Mutating a minibinder against a Mesorhizobium DUF899 protein

The starting design is an 88-residue minibinder that pairs two strands with the backbone of a DUF899 family protein from an unclassified Mesorhizobium, while its helices rest on the surrounding surface.

Target sequence: MEVATEQEWQAARKELLAAERELAAHERRVTKQRRELPWVPVEKHYAFATDDGPKSLPELFDGRAQLLIYHLMFGEDWKMAYPGCTSVGDGLGGMVTHVNDRDVTLIAMSRAPLEKLVATKAQRGWTMPYVSGYGDDFLFDYGFAFRREEMSGIVRDEFDMGQLLRCC

Starting binder: MDFDEDDREFFKLFRERDPEGFSLEIARIDPENGEIVIRKINLFFLFKKYLSTFLSKKNISKEDPEYVSKKLLRVLLKEYNLNPLDDV

The two are predicted to dock like this:
């Protein structure tokens, strides 16, 4: 721990403040890039399993102008959802009303069959809409699920599952 | 949590295609032609920065969940332009 005069502290603080201002400026540039990302048309028709029966992608909008989808990692054959995602899931319910007030529908989506999602929602006490992409291609087409041939052919090298679990 | 070999391969592929983590998608109805348009948003980086405060407090509902939810929504609107016609 370094102890200095007030004047030395003020000089050091000025240097830190300059760096903080540069960081803020860079963050604004990144935000602009994010806002300017292009949109891609969705031309395929997709079906999703929901608590209210099957729905198409337009129907998931629930009459609102925008649809915000949180992709929650829960594979087709998994016994439980990925814990990193369930931590996010625990917080989504509180956002629903506020997002809806902005003409946006918020949902979570997973590859696992609907019955697993219903059980997880009940176990976690989640209140946000949670729909299944099981049985259709949406999650594969948008890179949130991988077909078995993609998995077997590409990533047989040196992957340590223990390191993945520890990163969580 | 128990992962088998298929789970391991899934995480490796996911990291190769989205190295920053989980992604959020936003879709909207194009007002000019009524068609659905979509774009991918890297949610993990955003949630790591802002939601970690939310999740680290464990009892978010006890700390006024409306305030926390509005803060997260404001960040999402700012960073991802969720409803640009209403916010600008």
């Amino acid at each position: 721990m370094e102890v200095a005069t007030e004047q030395e502290w003020q000089a050091a603080r000025k240097e830190l403040l300059a760096a903080e201002r540069e960081l803020a400026a860079h963050e604004r540039r990144v935000t602009k890039q994010r806002r300017e990302l292009p949109w891609v048309p969705v031309e395929k028709h997709y079906a999703f399993a929901t608590d209210d029966g099957p729905k198409s992608l337009p129907e998931l909008f629930d009459g609102r102008a925008q649809l915000l989808i949180y992709h929650l990692m829960f594979g087709e054959d998994w016994k439980m959802a990925y814990p990193g995602c369930t931590s996010v899931g625990d917080g989504l319910g509180g956002m629903v009303t506020h997002v809806n007030d902005r003409d946006v529908t918020l949902i979570a989506m997973s590859r696992a069959p609907l019955e697993k999602l219903v059980a997880t929602k009940a176990q976690r006490g989640w209140t946000m809409p949670y729909v299944s992409g099981y049985g259709d291609d949406f999650l594969f087409d948008y890179g949130f699920a991988f077909r078995r041939e993609e998995m077997s052919g590409i990533v047989r090298d040196e992957f340590d599952m223990g390191q993945l679990l520890r990163c969580c | 949590m128990d992962f088998d070999e298929d789970d391991r391969e899934f995480f490796k592929l996911f990291r190769e295609r989205d190295p920053e983590g989980f992604s959020l998608e936003i879709a909207r109805i194009d007002p000019e032609n009524g068609e659905i348009v979509i774009r991918k948003i890297n949610l993990f980086f955003l949630f790591k920065k802002y939601l970690s405060t939310f999740l680290s407090k464990k009892n978010i509902s006890k700390e006024d969940p409306e305030y926390v939810s509005k803060k997260l929504l404001r960040v999402l609107l700012k960073e991802y332009n969720l409803n640009p016609l209403d916010d600008v």

The binder's first strand runs along target Leu67 and Ile69, and its second along target Val40 and Val42. All structures and effects here come from comparing computed models, with nothing measured. Each round mutates the best binder so far, called the working design, which is replaced only when a variant improves on it.

Round 1 makes Phe22→Val, Lys40→Gly and Val88→Ile. Phe22 touches target Met73, Lys40 meets target Tyr142 and Phe144, and binder Val88 has no steady partner. Is the effect on affinity positive, negative, or null? About null, by prediction. The variant cannot be placed reliably, so contacts offer no explanation.

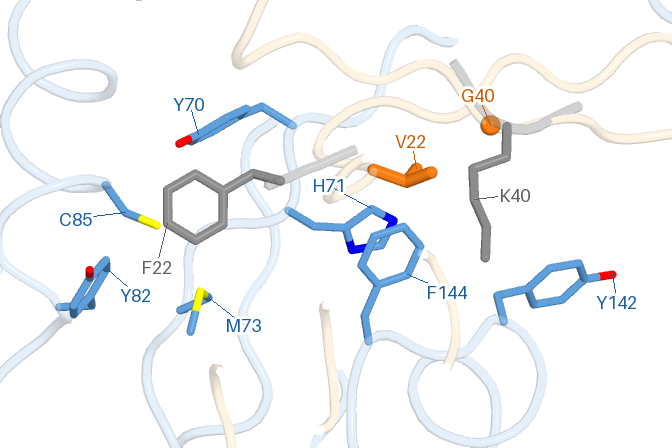
Phe22→Val and Lys40→Gly on the earlier pose near target Met73, Tyr142 and Phe144, with old side chains gray, new ones orange and target residues blue. The close-ups each come from a single predicted structure, whose polar contacts are dashed; the text goes by what most predictions agree on, which may be fewer bonds.

Round 2 tries Phe22→Leu and Ile26→Ser, replacing side chains that rest on target Met73 and Trp39, respectively. Should you expect a boost in binding? No, expect little change. The modelled pose is too uncertain to say why.

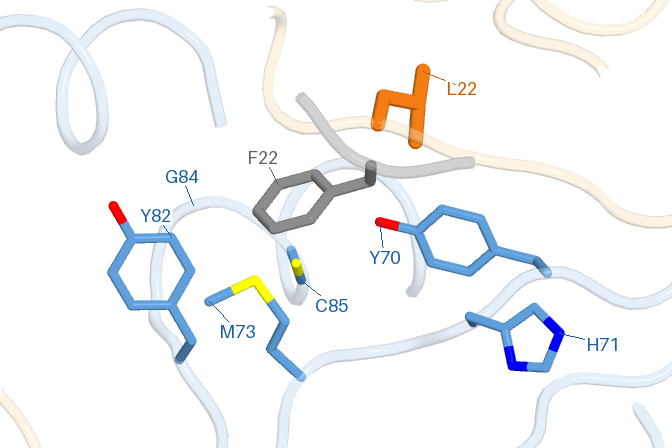
Phe22→Leu near target His71, Met73 and Tyr82.

Round 3 pairs Leu24→Phe with Ile60→Leu. Leu24 lies against target Leu68 and Tyr70, while Ile60, in a loop, makes no lasting contact. Does binding get worse or better? Better, the prediction says, and this becomes the working design. Phe24 keeps both partners and Leu60 still has none, suggesting that the larger ring fills this hydrophobic patch better, though neither mutation is tested alone.

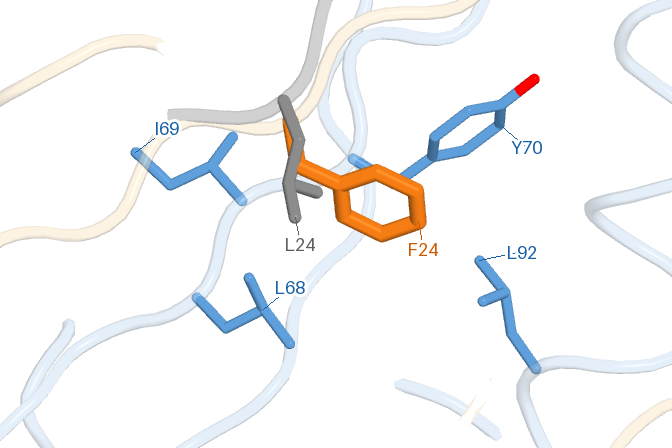
Leu24→Phe beside target Leu68, Tyr70 and Leu92.

Round 4 combines Asp7→Ile, Arg39→Tyr and Tyr80→Gln. Asp7 hydrogen-bonds to target Trp78, and Tyr80 leans on target Arg34. Arg39 lies on target Trp39 and hydrogen-bonds to the target backbone at Arg35 and Leu37. Can this variant out-bind the working design? No, it is predicted to fall short. No dependable pose emerges, but losing those hydrogen bonds is a plausible cost.

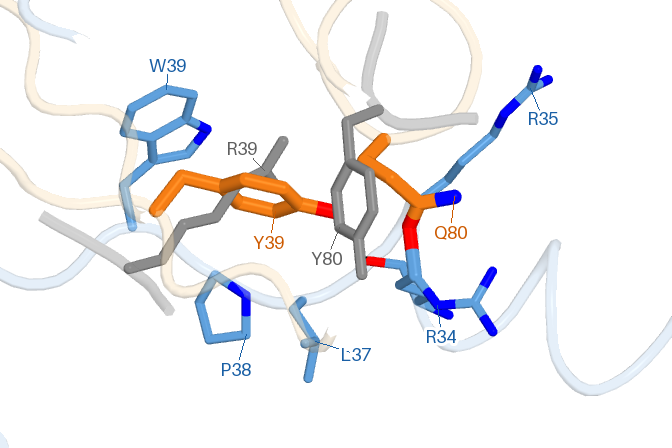
Arg39→Tyr and Tyr80→Gln near target Arg34, Leu37 and Trp39.

Round 5 brings Met1→Leu, at a terminus with no steady contact, and Leu72→Val, in the third helix against target Met95. Where does the variant stand relative to the working design? About level in predicted binding. Leu1 reaches target Pro83 and Val72 keeps target Met95, so a smaller hydrophobic residue seems adequate at 72.

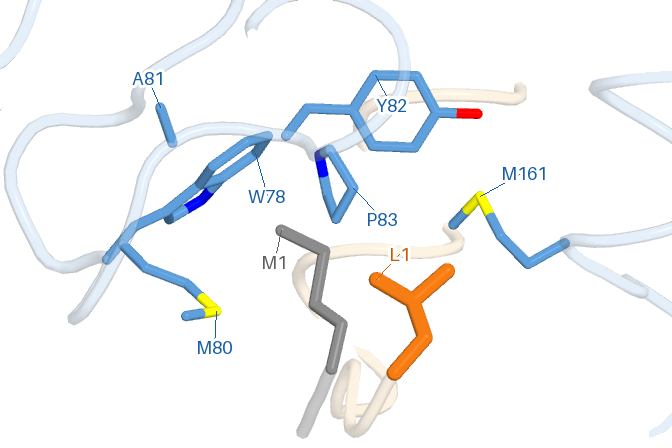
Met1→Leu near target Trp78, Tyr82 and Pro83.

Round 6 makes Phe3→Trp, Arg28→Met, Asn42→Ser and Pro84→Ser. Arg28 touches target Trp39 and Gln66, Pro84 touches target Arg102, and the others lack stable partners. Is the effect on affinity positive, negative, or null? The computed effect is roughly null. The pose shifts, Met28 retains target Trp39, and gains and losses elsewhere may cancel.

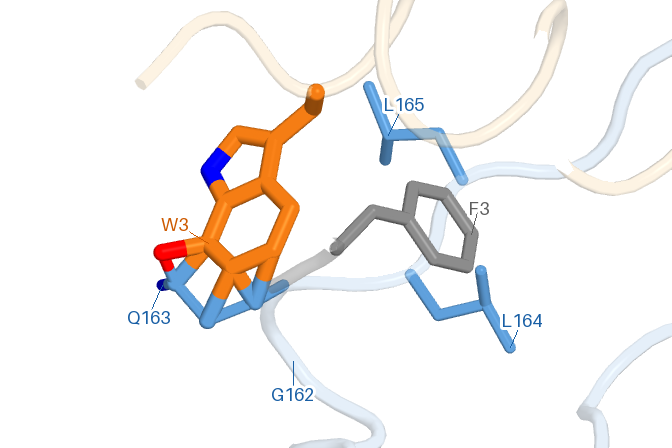
Phe3→Trp near target Gln163, Leu164 and Leu165, with the old binder laid onto the new pose.

Round 7 tries Arg28→His, again beside target Trp39 and Gln66, with Phe44→Gly, which removes a ring lying on target Arg166. Should you expect stronger binding? No, expect much the same. His28 only grazes the target and Gly44 loses contact, so neither original side chain appears essential.

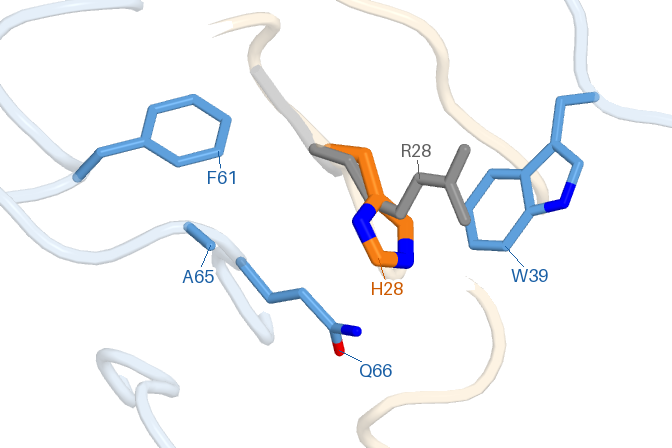
Arg28→His beside target Trp39, Phe61 and Gln66.

Round 8 pairs Glu5→Gln with Phe24→Lys. Glu5 forms a salt bridge with target Arg156, and Phe24 covers target Leu68 and Tyr70. Does binding get worse or better? Far worse, according to the prediction, and the pose is unreliable. Burying a charge in a hydrophobic patch is a likely penalty, although giving up the salt bridge may contribute.

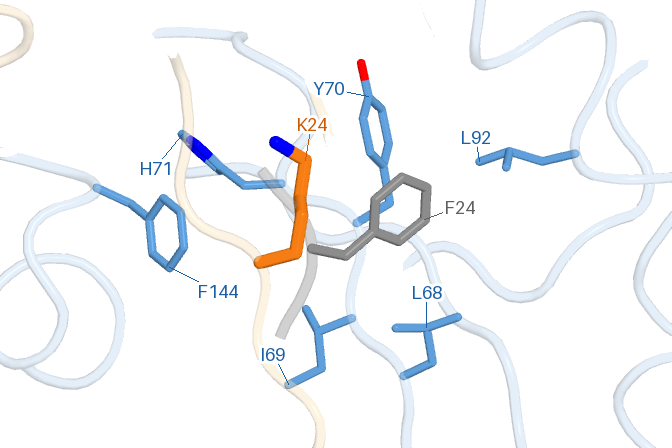
Phe24→Lys beside target Leu68, Tyr70 and Leu92.

Round 9 combines Arg28→Lys, Arg39→Gln, Leu72→Lys and Glu79→Leu. Both arginines touch target Trp39, and Leu72 touches target Met95. Glu79 hydrogen-bonds to target Thr31 and forms a salt bridge with target Arg34. Can this variant out-bind the working design? No, its predicted binding is weaker. In a shifted pose, Lys28 keeps its partners, Gln39 loses the bond to target Arg35, and Lys72 and Leu79 disengage. Any of these losses could matter.

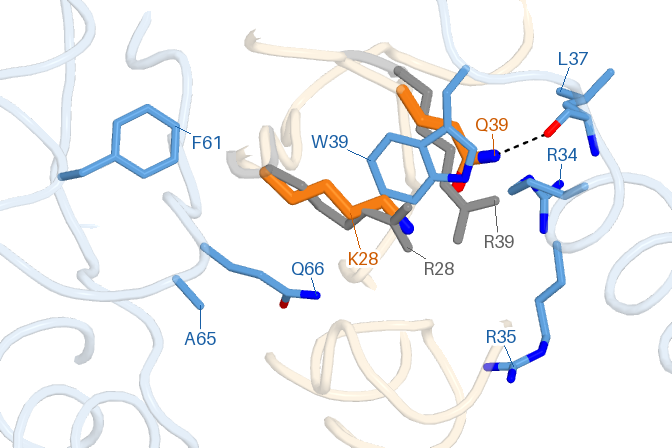
Arg39→Gln and Arg28→Lys near target Arg35, Trp39 and Gln66.

Round 10 brings Glu25→Arg, Ala27→Gly, Arg28→Ile and Tyr80→Phe. Glu25 and Ala27 pair with the target backbone at Ile69 and Leu67, Arg28 meets target Trp39 and Gln66, and Tyr80 meets target Arg34. Where does this variant stand? Far behind the working design in predicted binding, with no trustworthy pose. A long cation and a flexible glycine may together unsettle the strand pairing.

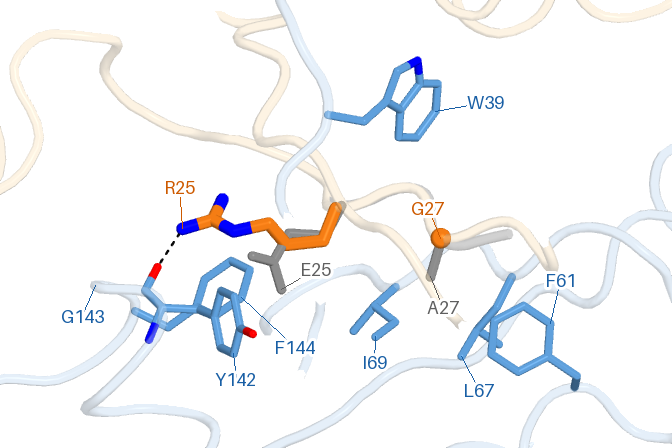
Glu25→Arg and Ala27→Gly near target Phe61, Leu67, Ile69 and Phe144.

Round 11 makes Glu25→Ala and Pro65→Ser. Glu25 hydrogen-bonds to target His71 and lies against target Tyr142 and Phe144, while Pro65 brushes target Asp90. Is the effect on affinity positive, negative, or null? Positive, as computed, and both mutations carry forward. The pose shifts, with Ala25 keeping the backbone pairing and its contact with target Phe144, and Ser65 only skimming the surface. A small, uncharged residue may suit the aromatic surroundings of position 25.

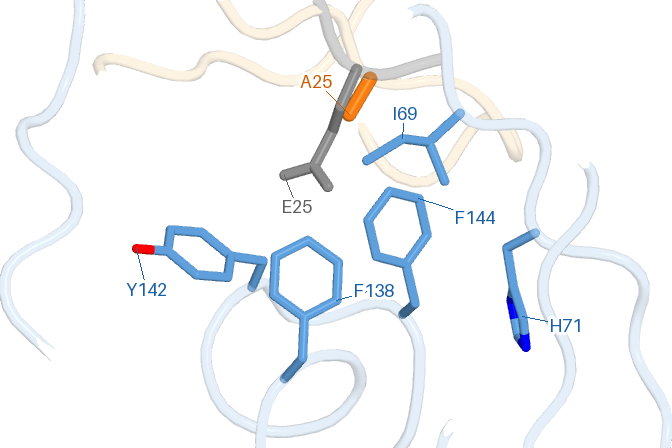
Glu25→Ala among target Ile69, His71, Tyr142 and Phe144.

Round 12 tries Arg39→Glu, Leu76→Ala and Glu79→Ile. Arg39 engages target Leu37 and Trp39, Leu76 lightly touches target Leu68 and Met95, and Glu79 holds target Thr31 and Arg34. Should you expect a boost in binding? No, expect a steep decline. The pose is uncertain, but glutamate cannot replace arginine as a hydrogen-bond donor and isoleucine cannot form a salt bridge, which may explain the drop.

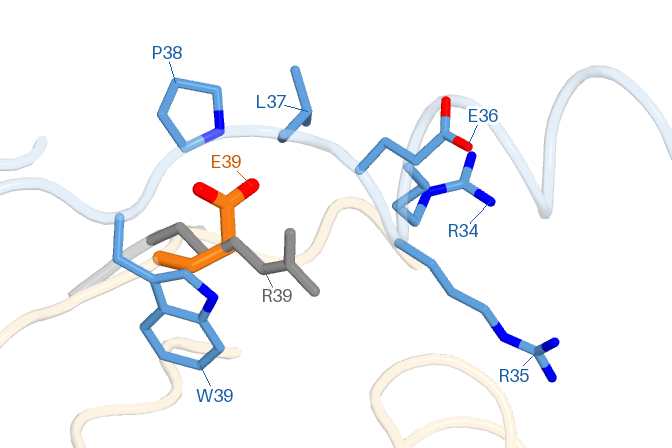
Arg39→Glu near target Arg35, Glu36, Leu37 and Trp39.

Round 13 pairs Ala27→Ile, next to target Phe61, with Leu85→Ile, at a loop position without a steady partner. Does binding get worse or better? Neither, by prediction. Ile27 adds packing against target Leu57, Leu67, Ile69 and Phe138, but binder Ile29 loses its backbone bond to target Ala65, perhaps offsetting the gain.

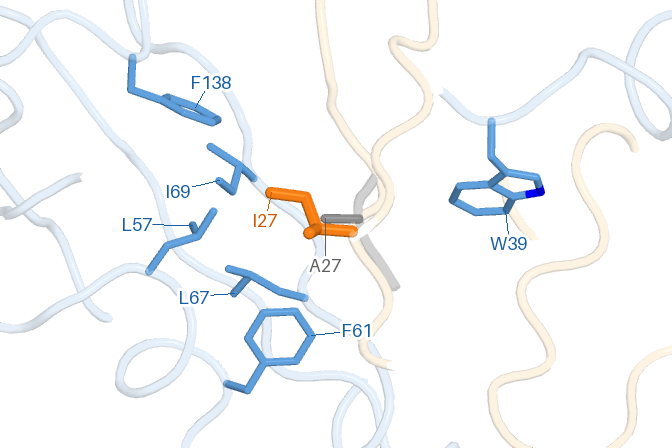
Ala27→Ile among target Leu57, Phe61, Leu67 and Phe138.

Round 14 combines Phe11→Tyr and Asn83→Gln. Phe11 rests on target Tyr82, and Asn83 just reaches target Gln66 and Arg102. Can this variant out-bind the working design? No, the prediction is a near tie. Tyr11 loosens its contact while Gln83 gains a backbone hydrogen bond to target Gln66, possibly an even trade.

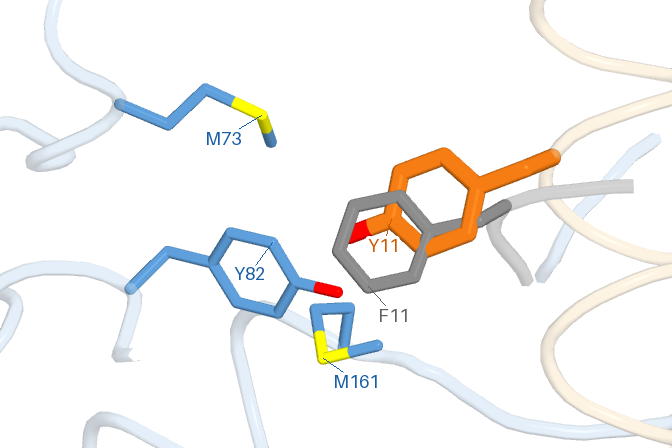
Phe11→Tyr near target Met73, Tyr82 and Met161.

Round 15 brings Asp18→Ser, Ile38→Leu and Ser69→Gly. Asp18 has no stable contact, Ile38 nestles against target Val42, Phe138 and Tyr142, and Ser69 hydrogen-bonds to target Gly91. Where does this variant stand? Ahead in predicted binding, so it becomes the working design. Leu38 keeps the same partners, Ser18 stays free and Gly69 hardly touches the target, so these contacts do not explain the gain.

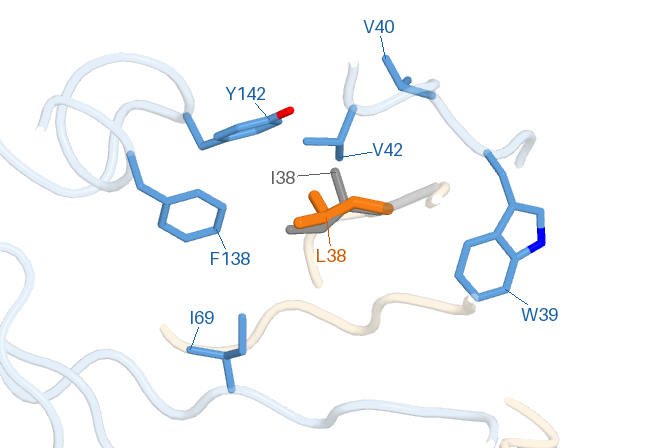
Ile38→Leu beside target Val42, Phe138 and Tyr142.

Round 16 makes Glu16→Lys, Val37→Ile, Gly69→Val and Leu73→Tyr. Glu16 grazes target Ile154, and Val37 touches target Trp39 and Val40. Leu73 rests on target Met95, which Gly69 only brushes. Is the effect on affinity positive, negative, or null? The modelled effect is positive, and all four are kept. Val69 fits against target Val88, Gly91, Leu92 and Met95, and Tyr73 extends to target Val99 and Arg102. Lys16 and Ile37 gain no partners, so fuller packing of the third helix is a plausible but unisolated cause.

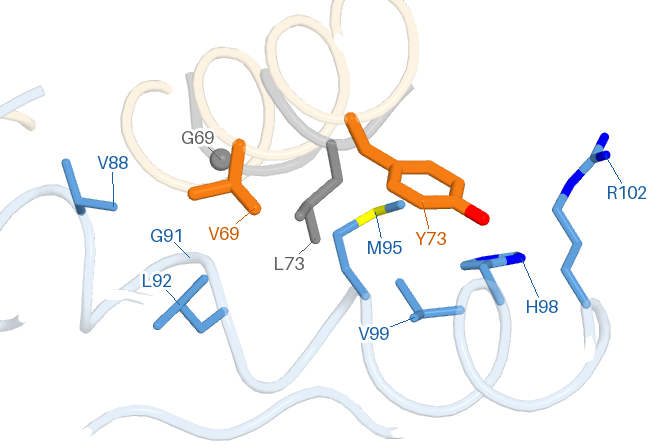
Leu73→Tyr and Gly69→Val along target Val88, Leu92, Met95, Val99 and Arg102.

Round 17 tries Phe11→Asn, Arg28→Lys, Glu79→Phe and Tyr80→His. Phe11 now touches target Phe159, Arg28 hydrogen-bonds to target Gln66, and Glu79 and Tyr80 both engage target Arg34. Should you expect stronger binding? No, expect a large decline. The pose shifts and Asn11 bonds to target Tyr82, but Lys28 loses target Gln66, His80 disengages, and Phe79 touches target Arg34 without a salt bridge. The lost polar contacts probably contribute.

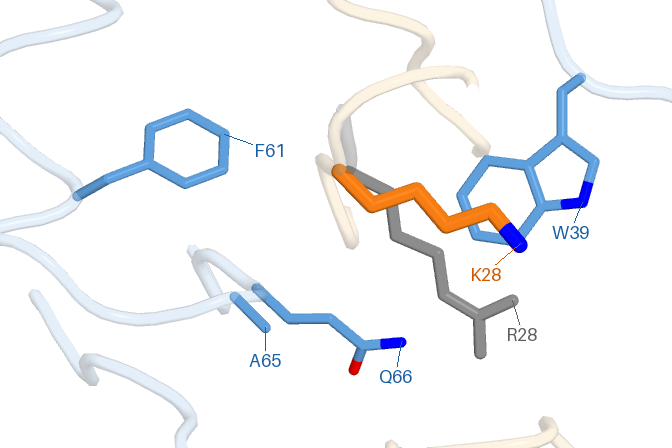
Arg28→Lys near target Trp39, Phe61 and Gln66.

The best design is the one from round 16, predicted to bind far better than the start, with a confidently modelled interface: MDFDEDDREFFKLFRKRSPEGFSFAIARIDPENGEIILRKINLFFLFKKYLSTFLSKKNLSKEDSEYVVKKLYRVLLKEYNLNPLDDV

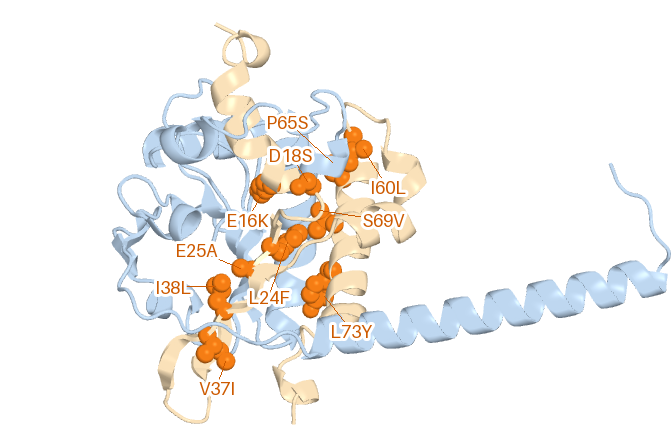
The final complex, with the target pale blue, the binder pale orange and side chains that differ from the start as orange spheres.

For this target, the predictions favor two backbone-paired strands lined with hydrophobic side chains. On the first, that means phenylalanine at binder position 24 against target Leu68 and Tyr70, a small neutral residue at 25 beside target Phe144, and alanine or isoleucine at 27. On the second, binder Ile36 and Leu38 cover the patch formed by target Val42, Phe61, Phe138 and Tyr142. They also favor a third helix with valine at 69 and tyrosine at 73 around target Met95.

The favored polar anchors are binder Arg39, which donates hydrogen bonds to the target backbone, and binder Glu79, which meets target Arg34 alongside binder Tyr80. Every variant altering one of these three fares worse in the models, although always with other mutations present. With the same caution, the predictions argue for preserving them and for avoiding positive charge at binder positions 24, 25 and 72, and glycine at 27.